Engineer: The target is a DinB family protein from Bacteroidota: MTQHFKYLRTIRANLLKASDNLSLEELNKIPQGFNNNMIWNLGHIVSTYNNLIYKLSGLPGHVDPSFVQRYQKGSAPDPKTPVGQADVDYIKNSITQFVDLTEDDYESGAFDSFKEYQTSFGVILQSVEDAIIFNNVHEGLHLGYTMALKKAVRA

The starting design is a 65-residue minibinder: QTEFQKKMDEMQEKYEEYKKENPGLKPDHFLELPPVDFYDFILWAYGGSEAKAIAFLNMLVEEFF

The two are predicted to dock like this:
């Protein structure tokens, strides 16, 4: 599993790099043709990571449940309530810190059960190992999407 | 088979075609592509139309998992 955690760290470092130069206004901007913004994508990967790895393992995780609900599948940015700097900082710190916490939890044996989950992609997740690997695919997808989003924000 | 799954299968068929023109690409599935190569592939699949590529990406990020 060590190599999959290294991949996740690399993907997350690049996700943060894609957002580094964006102002708070740019992080909240929904460009023409898009249905969300940069900061939503960063929050969404944190929410989905929590659900795939911790919730399906019957564990509370490291993310506040109200945050998970705000950024989960089916959510979208609310133009009337833009994300503030404090929430941006929370999201970026979560992205930076949670891989180490998950690797520690994994090596300590915390993941002792897993609720089988059928993805919309047609893949069935049967273990936390399957969930970690699938999460890397998901976060890599969001990295590609955010590269297109950044171009549209700066256009 | 859902409409989402049909679009995934169609995109994978396009990826098999793209690999013939790009023999250095190692991943077997288009979702396994590195992010830069992934966007380039989706753009190619839609004839260079950024509007169509973005529409596909919107659907993908909304429906995935």
């Amino acid at each position: 599993m060590t190599q999959h955690f290294k991949y996740l760290r690399t993907i997350r470092a690049n996700l943060l790099k894609a957002s580094d130069n964006l102002s708070l206004e740019e992080l909240n901007k929904i460009p023409q043709g898009f249905n969300n913004n940069m900061i939503w994508n960063l929050g969404h990967i944190v929410s989905t990571y929590n659900n795939l790895i911790y919730k399906l393992s019957g564990l509370p995780g490291h993310v506040d449940p109200s945050f998970v609900q705000r950024y989960q599948k089916g959510s979208a940015p609310d133009p009337k309530t833009p994300v503030g700097q404090a929430d941006v900082d929370y999201i970026k710190n979560s992205i930076t810190q949670f891989v180490d916490l998950t690797e520690d939890d994994y090596e300590s044996g915390a993941f002792d059960s897993f609720k089988e989950y059928q993805t919309s992609f047609g893949v069935i997740l049967q273990s936390v190992e399957d969930a970690i690997i699938f999460n890397n695919v998901h976060e890599g997808l969001h990295l590609g999407y955010t590269m297109a989003l950044k171009k549209a924000v700066r256009a | 088979q859902t409409e989402f799954q049909k679009k995934m299968d169609e995109m994978q068929e396009k990826y098999e075609e793209y690999k013939k023109e790009n023999p250095g690409l190692k991943p077997d599935h288009f979702l396994e592509l590195p992010p830069v190569d992934f966007y380039d592939f989706i753009l190619w699949a839609y004839g260079g139309s950024e509007a169509k590529a973005i529409a596909f990406l919107n659907m993908l990020v909304e429906e995935f998992f």

How does it sit?

Analyst: Every structure and outcome here is computed rather than measured. The binder's third helix lays I54, L57, L60 and V61 across a patch formed by target F34, L141, H142 and Y145, while its E50 forms a salt bridge with target K151. Binder F4 and L31 rest against target F121, and the chain ends in F64 and F65, both touching the target.

Engineer: What affinity change is expected from mutating the binder's Y to F at position 39, I to L at 42, E to K at 62 and F to M at 64?

Analyst: A predicted decrease, so the start remains the working design. Originally Y39 touches target A148, E62 hydrogen-bonds to target N35, and F64 nestles among target F121, F134, H138 and L141. The variant cannot be placed reliably, leaving the cause open.

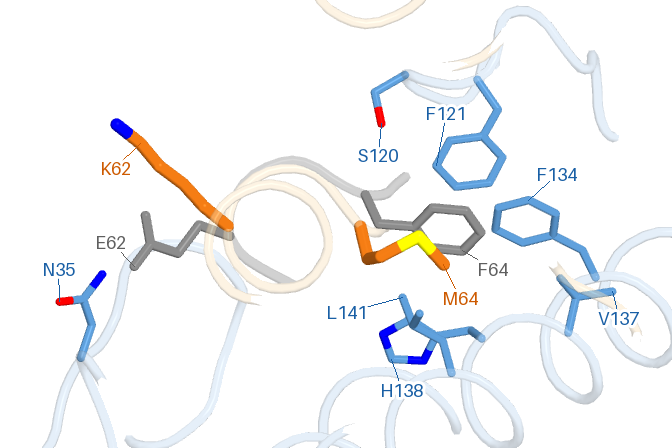
F to M at 64 and E to K at 62 near target N35, F121 and H138, with old side chains gray, new ones orange and target residues blue. These views use one predicted model apiece and draw its polar contacts as dashes; the text counts only contacts that most of the models share.

Engineer: I only have budget for predicted improvements. Does L to F at position 31 qualify?

Analyst: It doesn't; predicted binding is about flat, so leucine stays. L31 leans on target F121. Phenylalanine is also hydrophobic, but how this variant sits is uncertain.

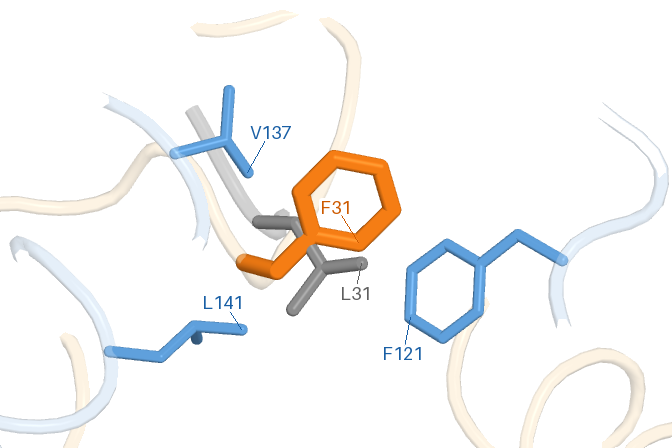
L to F at 31 near target F121, V137 and L141.

Engineer: Is it favourable to change Q to N at position 5, N to Q at 58, V to E at 61 and F to I at 65?

Analyst: No, it is predicted to be unfavourable and is dropped. N58 hydrogen-bonds to target Y145 and the G33 backbone, while V61 lies against target L141, H142 and Y145. Burying a charge at 61 could be costly, but without a dependable structure no single mutation can be blamed.

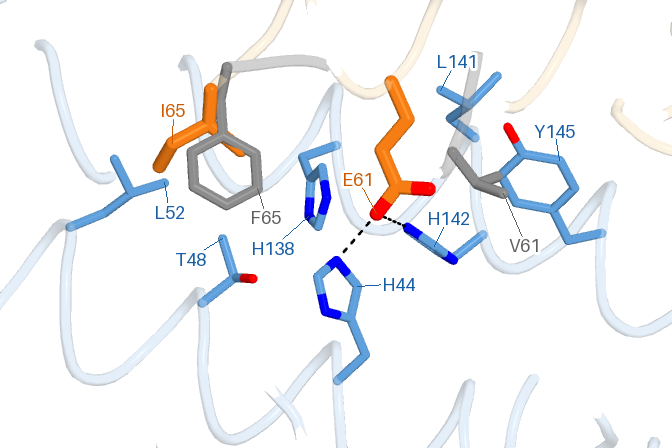
F to I at 65 and V to E at 61 near target T48, L141 and Y145.

Engineer: Briefly: F to S at position 64 and binding?

Analyst: It improves predicted binding, giving a new working design. Serine keeps target F121 but gives up the ring's contacts with F134, H138 and L141. Binder F65 now reaches target F134 and H138, suggesting that a smaller neighbour lets the tail settle differently. The gain comes despite losing binder E50's salt bridge.

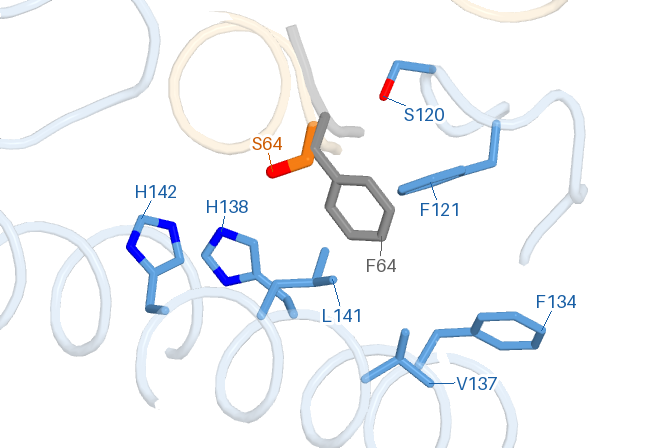
F to S at 64 near target F121, F134 and H138.

Engineer: Would F to V at position 4, Q to N at 5, L to F at 57 and N to D at 58 make a stronger or weaker candidate?

Analyst: Far weaker, by prediction, so it is set aside. F4 and Q5 normally meet target S120 and F121, while L57 and N58 hold target Y145. Disturbing both patches may be too much, though the variant has no trustworthy placement.

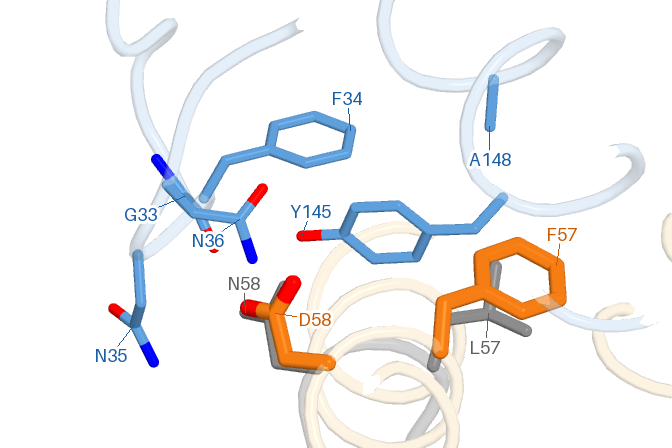
N to D at 58 and L to F at 57, laid onto the earlier design's pose, near target G33 and Y145.

Engineer: Would you expect P to A at position 34 and F to P at 65 to destabilise the complex?

Analyst: No, it is predicted to be stabilised, and both carry forward. Position 34 has no lasting contact either way. P65 still touches target L52 and F134, while the backbone hydrogen bonds switch from target K73, Y117 and S120 to H44, T48 and H138. Binder E50's salt bridge also returns. Proline's rigid ring may orient the chain end, although its effect isn't isolated.

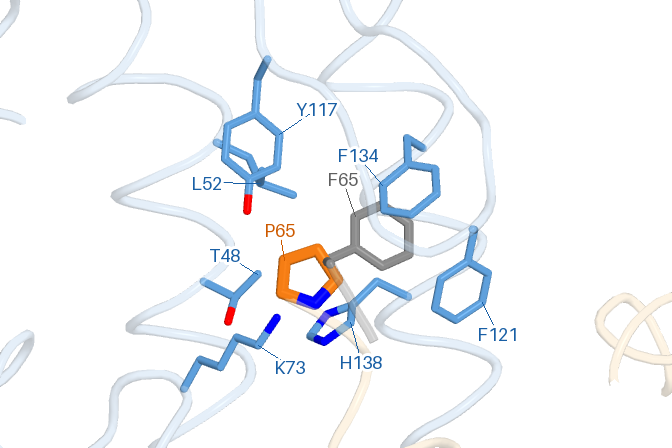
F to P at 65 near target T48, L52, F134 and H138.

Engineer: What is the expected affinity change for I to M at position 54 with E to R at 63?

Analyst: A large predicted decrease, so neither stays. I54 covers target G33 and F34, and E63's backbone bonds to target K73 and S120. Arginine might be repelled by that lysine, or methionine might fit poorly; no reliable structure settles it.

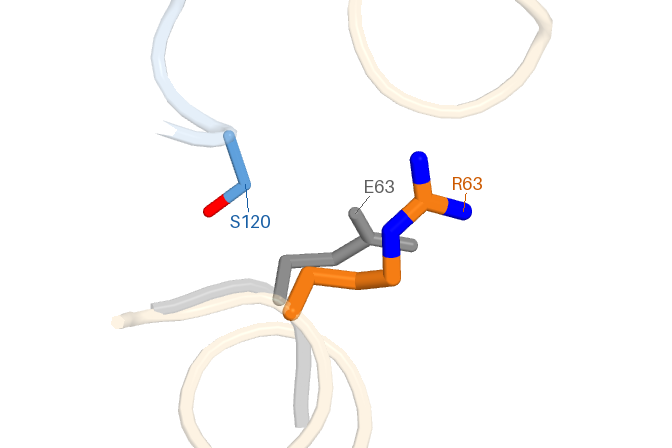
E to R at 63 near target S120.

Engineer: Does L to F at position 31 with F to L at 38 earn a place in my budget?

Analyst: It does; predicted binding goes up, and this becomes the working design. Position 31 keeps target F121 and trades V137 for V123. Position 38 leaves target G144 and only grazes L141, while binder L60 gains target F121. F31 alone made little difference earlier, so any benefit from it may depend on L38 or the changes since.

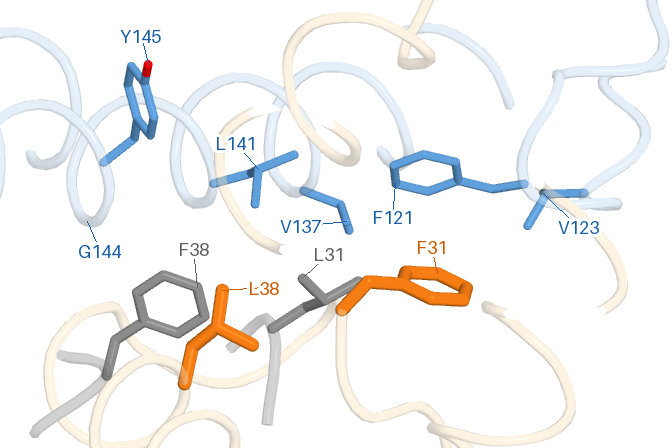
L to F at 31 and F to L at 38 near target F121, V123 and L141.

Engineer: Is D to E at position 28 favourable?

Analyst: It is predicted to be neutral and isn't adopted. Both side chains are acidic, and neither engages the target consistently from this loop.

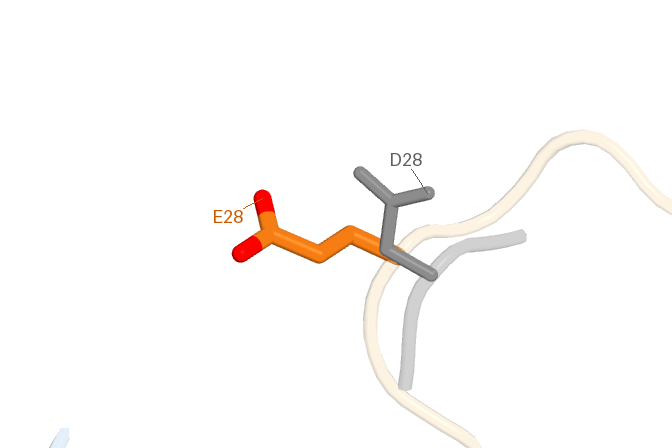
D to E at 28, with no target residue close enough to draw.

Engineer: Briefly: K to R at position 7 and binding?

Analyst: No real predicted effect, so lysine stays. The mutation preserves a positive charge on the first helix, off the interface.

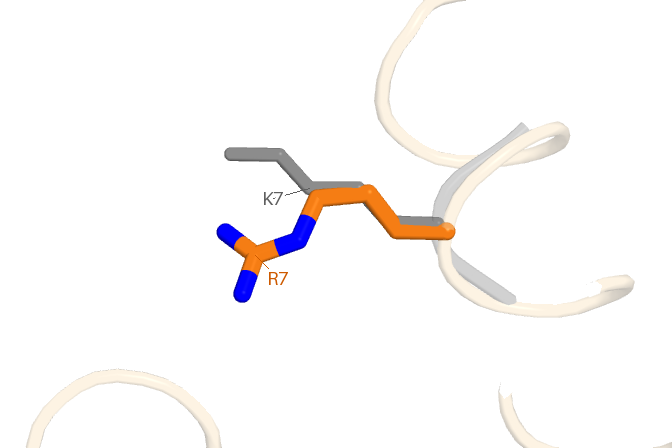
K to R at 7, with no target residue close enough to draw.

Engineer: Stronger or weaker with E to A at position 10 and E to R at 62?

Analyst: Neither; it is modelled as about equivalent, and the working design stands. Position 10 has no regular partner. R62 loses glutamate's hydrogen bond to target N35 and merely brushes K73, suggesting that bond is dispensable.

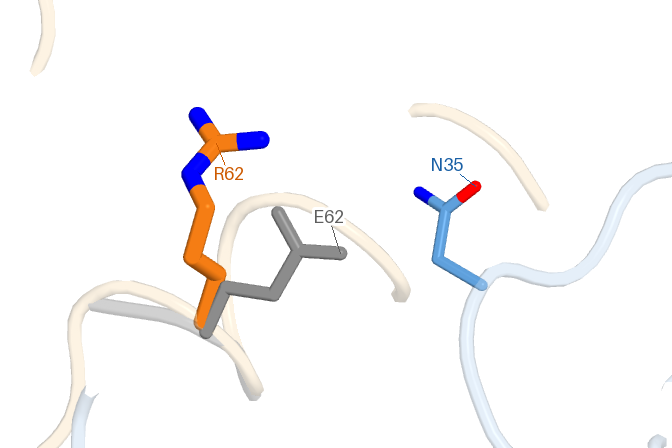
E to R at 62 near target N35.

Engineer: Would you expect I to E at position 54 and S to G at 64 to destabilise the complex?

Analyst: Yes, the predicted loss is large, and both are discarded. E54 abandons target F34, and binder E50 and L57 lose their holds on target K151 and Y145. S64, which by now touches target F121 and hydrogen-bonds to H138, gives way to a glycine with a backbone bond to target S120. Lost hydrophobic cover and a floppier tail could both contribute.

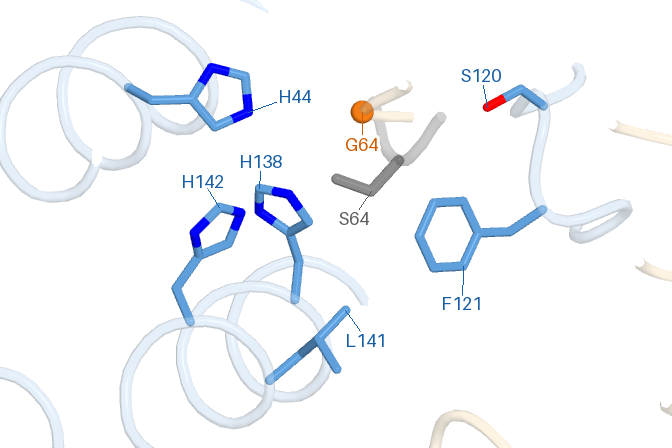
S to G at 64 near target S120, F121 and H138.

Engineer: What affinity change is expected for E to A at position 63 and S to D at 64?

Analyst: A predicted decrease, so neither is kept. A63 retains the backbone bond to target S120 but not K73. D64 exchanges target F121 and H138 for H44, K73 and S120, while binder E50's salt bridge disappears. The new polar contacts apparently don't repay the losses.

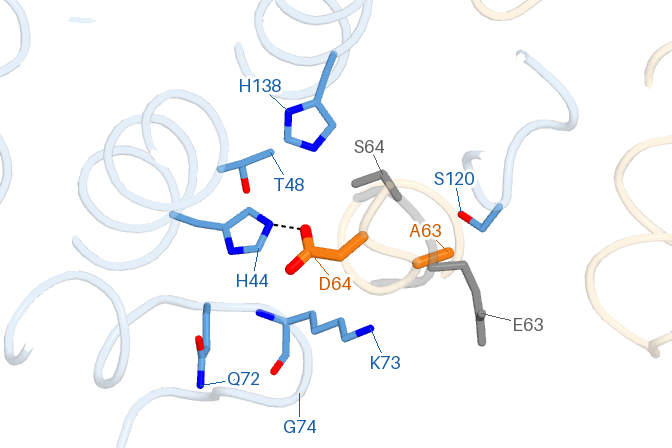
S to D at 64 and E to A at 63 near target H44, K73 and S120.

Engineer: Does M to L at position 8 with L to Y at 60 qualify for the budget?

Analyst: It doesn't; predicted binding falls sharply. Both positions still touch target F121, and Y60 keeps target L141, so their own contacts don't explain it. Elsewhere, binder F31 loses target V123 and binder P65 loses its bond to target H44, perhaps because the altered shapes shift the fit.

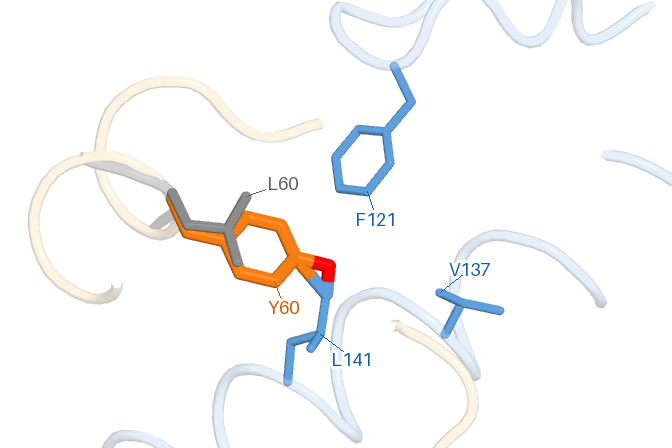
L to Y at 60 near target F121, V137 and L141.

Engineer: Is F to L at position 31 with S to M at 64 a favourable change?

Analyst: No, the prediction is unfavourable, so F31 and S64 remain. L31 keeps target F121 but loses V123. M64 reaches target F134 and L141 at the expense of F121 and the H138 hydrogen bond. That fits a preference for serine over bulk at 64, though position 31 may share the blame.

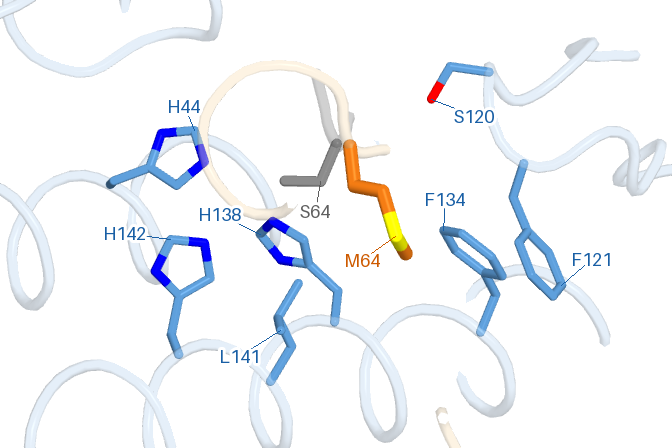
S to M at 64 near target F134, H138 and L141.

Engineer: Briefly: K to R at position 7, D to E at 28, M to L at 59, E to R at 62, and binding?

Analyst: They improve predicted binding, and all enter the working design. Positions 7, 28 and 59 have no stable target contact before or after, and 62 swaps its bond to target N35 for a glancing touch on K73. Binder N58 adds packing against target Y145, binder P65 gains target L52, and binder V61 moves from target L141 to W40. Only L59 is previously untried, but the combination may matter, and the contacts offer no clear cause.

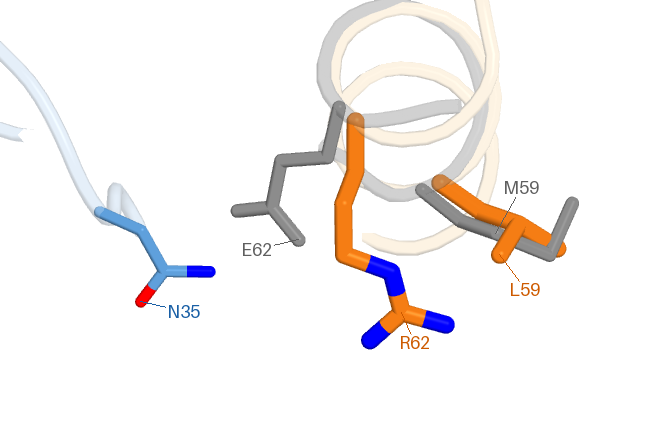
E to R at 62 and M to L at 59 with target N35.

Engineer: Would L to V at position 38 and E to A at 50 give a stronger or weaker candidate?

Analyst: Much weaker, the prediction suggests, so both are dropped. Alanine cannot form the salt bridge to target K151, and V38 loses leucine's faint contact with target L141. An earlier design improved while losing that bridge, so valine's poorer fit to a helix may also count.

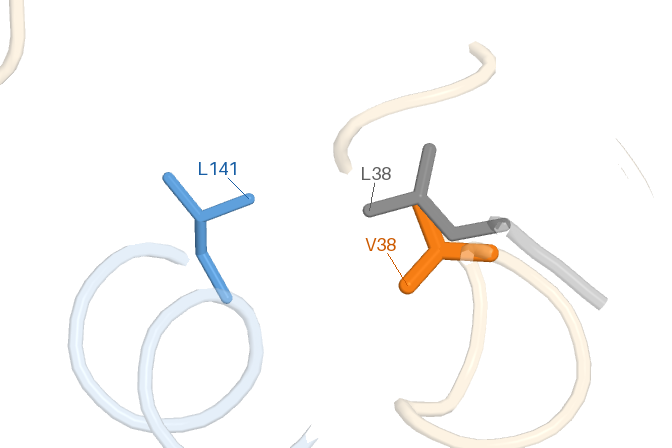
L to V at 38 near target L141.

Engineer: Would you expect R to E at position 62 and E to I at 63 to destabilise the complex?

Analyst: Yes, severely in the prediction, so the working design holds. Position 62 still skims target K73, and I63 keeps the backbone bonds to target K73 and S120. However, binder P65 loses its bonds to target H44 and T48 and gains one to Y117. Glutamate at 63 may help position the tail.

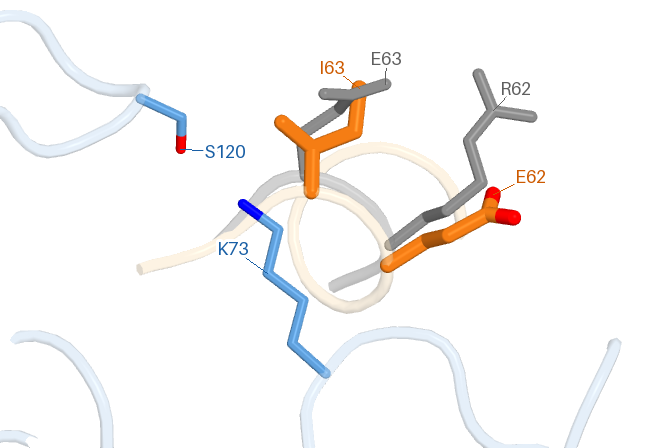
E to I at 63 and R to E at 62 near target K73 and S120.

Engineer: What is the expected affinity change for H to S at position 29 and F to E at 31?

Analyst: A large predicted decrease, and neither is retained. Position 29 stays off the interface. E31 touches target F121 but loses V123, and binder L60 also loses target F121. A carboxylate probably suits this hydrophobic patch poorly.

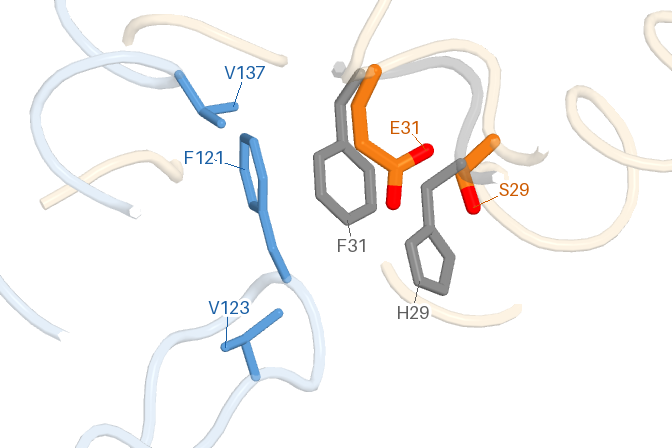
F to E at 31 and H to S at 29 with target F121, V123 and V137.

Engineer: Which design is best overall?

Analyst: The working design, predicted to bind far better than the start, carries the new residues R7, E28, F31, A34, L38, L59, R62, S64 and P65: QTEFQKRMDEMQEKYEEYKKENPGLKPEHFFELAPVDLYDFILWAYGGSEAKAIAFLNLLVRESP

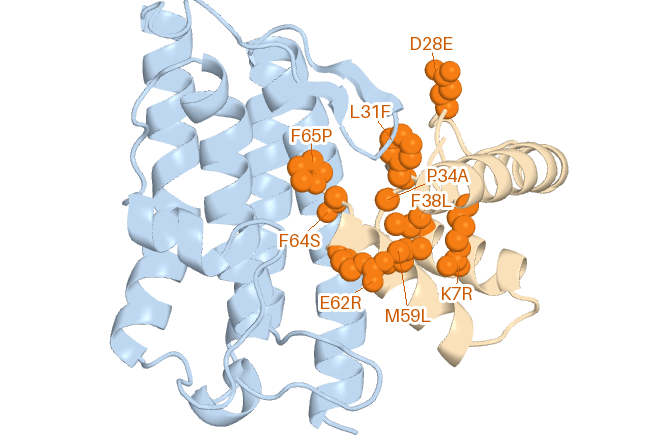
The final complex, with the target pale blue, the binder pale orange and side chains that differ from the start as orange spheres.

Engineer: What does this target want from a binder?

Analyst: The predictions favour hydrophobic cover for target F121 from binder F4, M8, F31 and L60. Along the third helix, they favour aliphatic I54 on target F34, L57 and V61 on target Y145, a hydrogen-bonding amide at 58, and an acid at 50 facing target K151. At the tail they favour glutamate at 63, a small polar serine at 64 bonding to target H138, and a terminal proline whose backbone meets target H44, T48 and H138.

They argue against acids at binder positions 31, 54 and 61, tyrosine at 60, replacing E63, and glycine, aspartate or bulky hydrophobic residues at 64. Most of those warnings come from combined mutations; the preference for serine over phenylalanine at 64 is the one shown in isolation.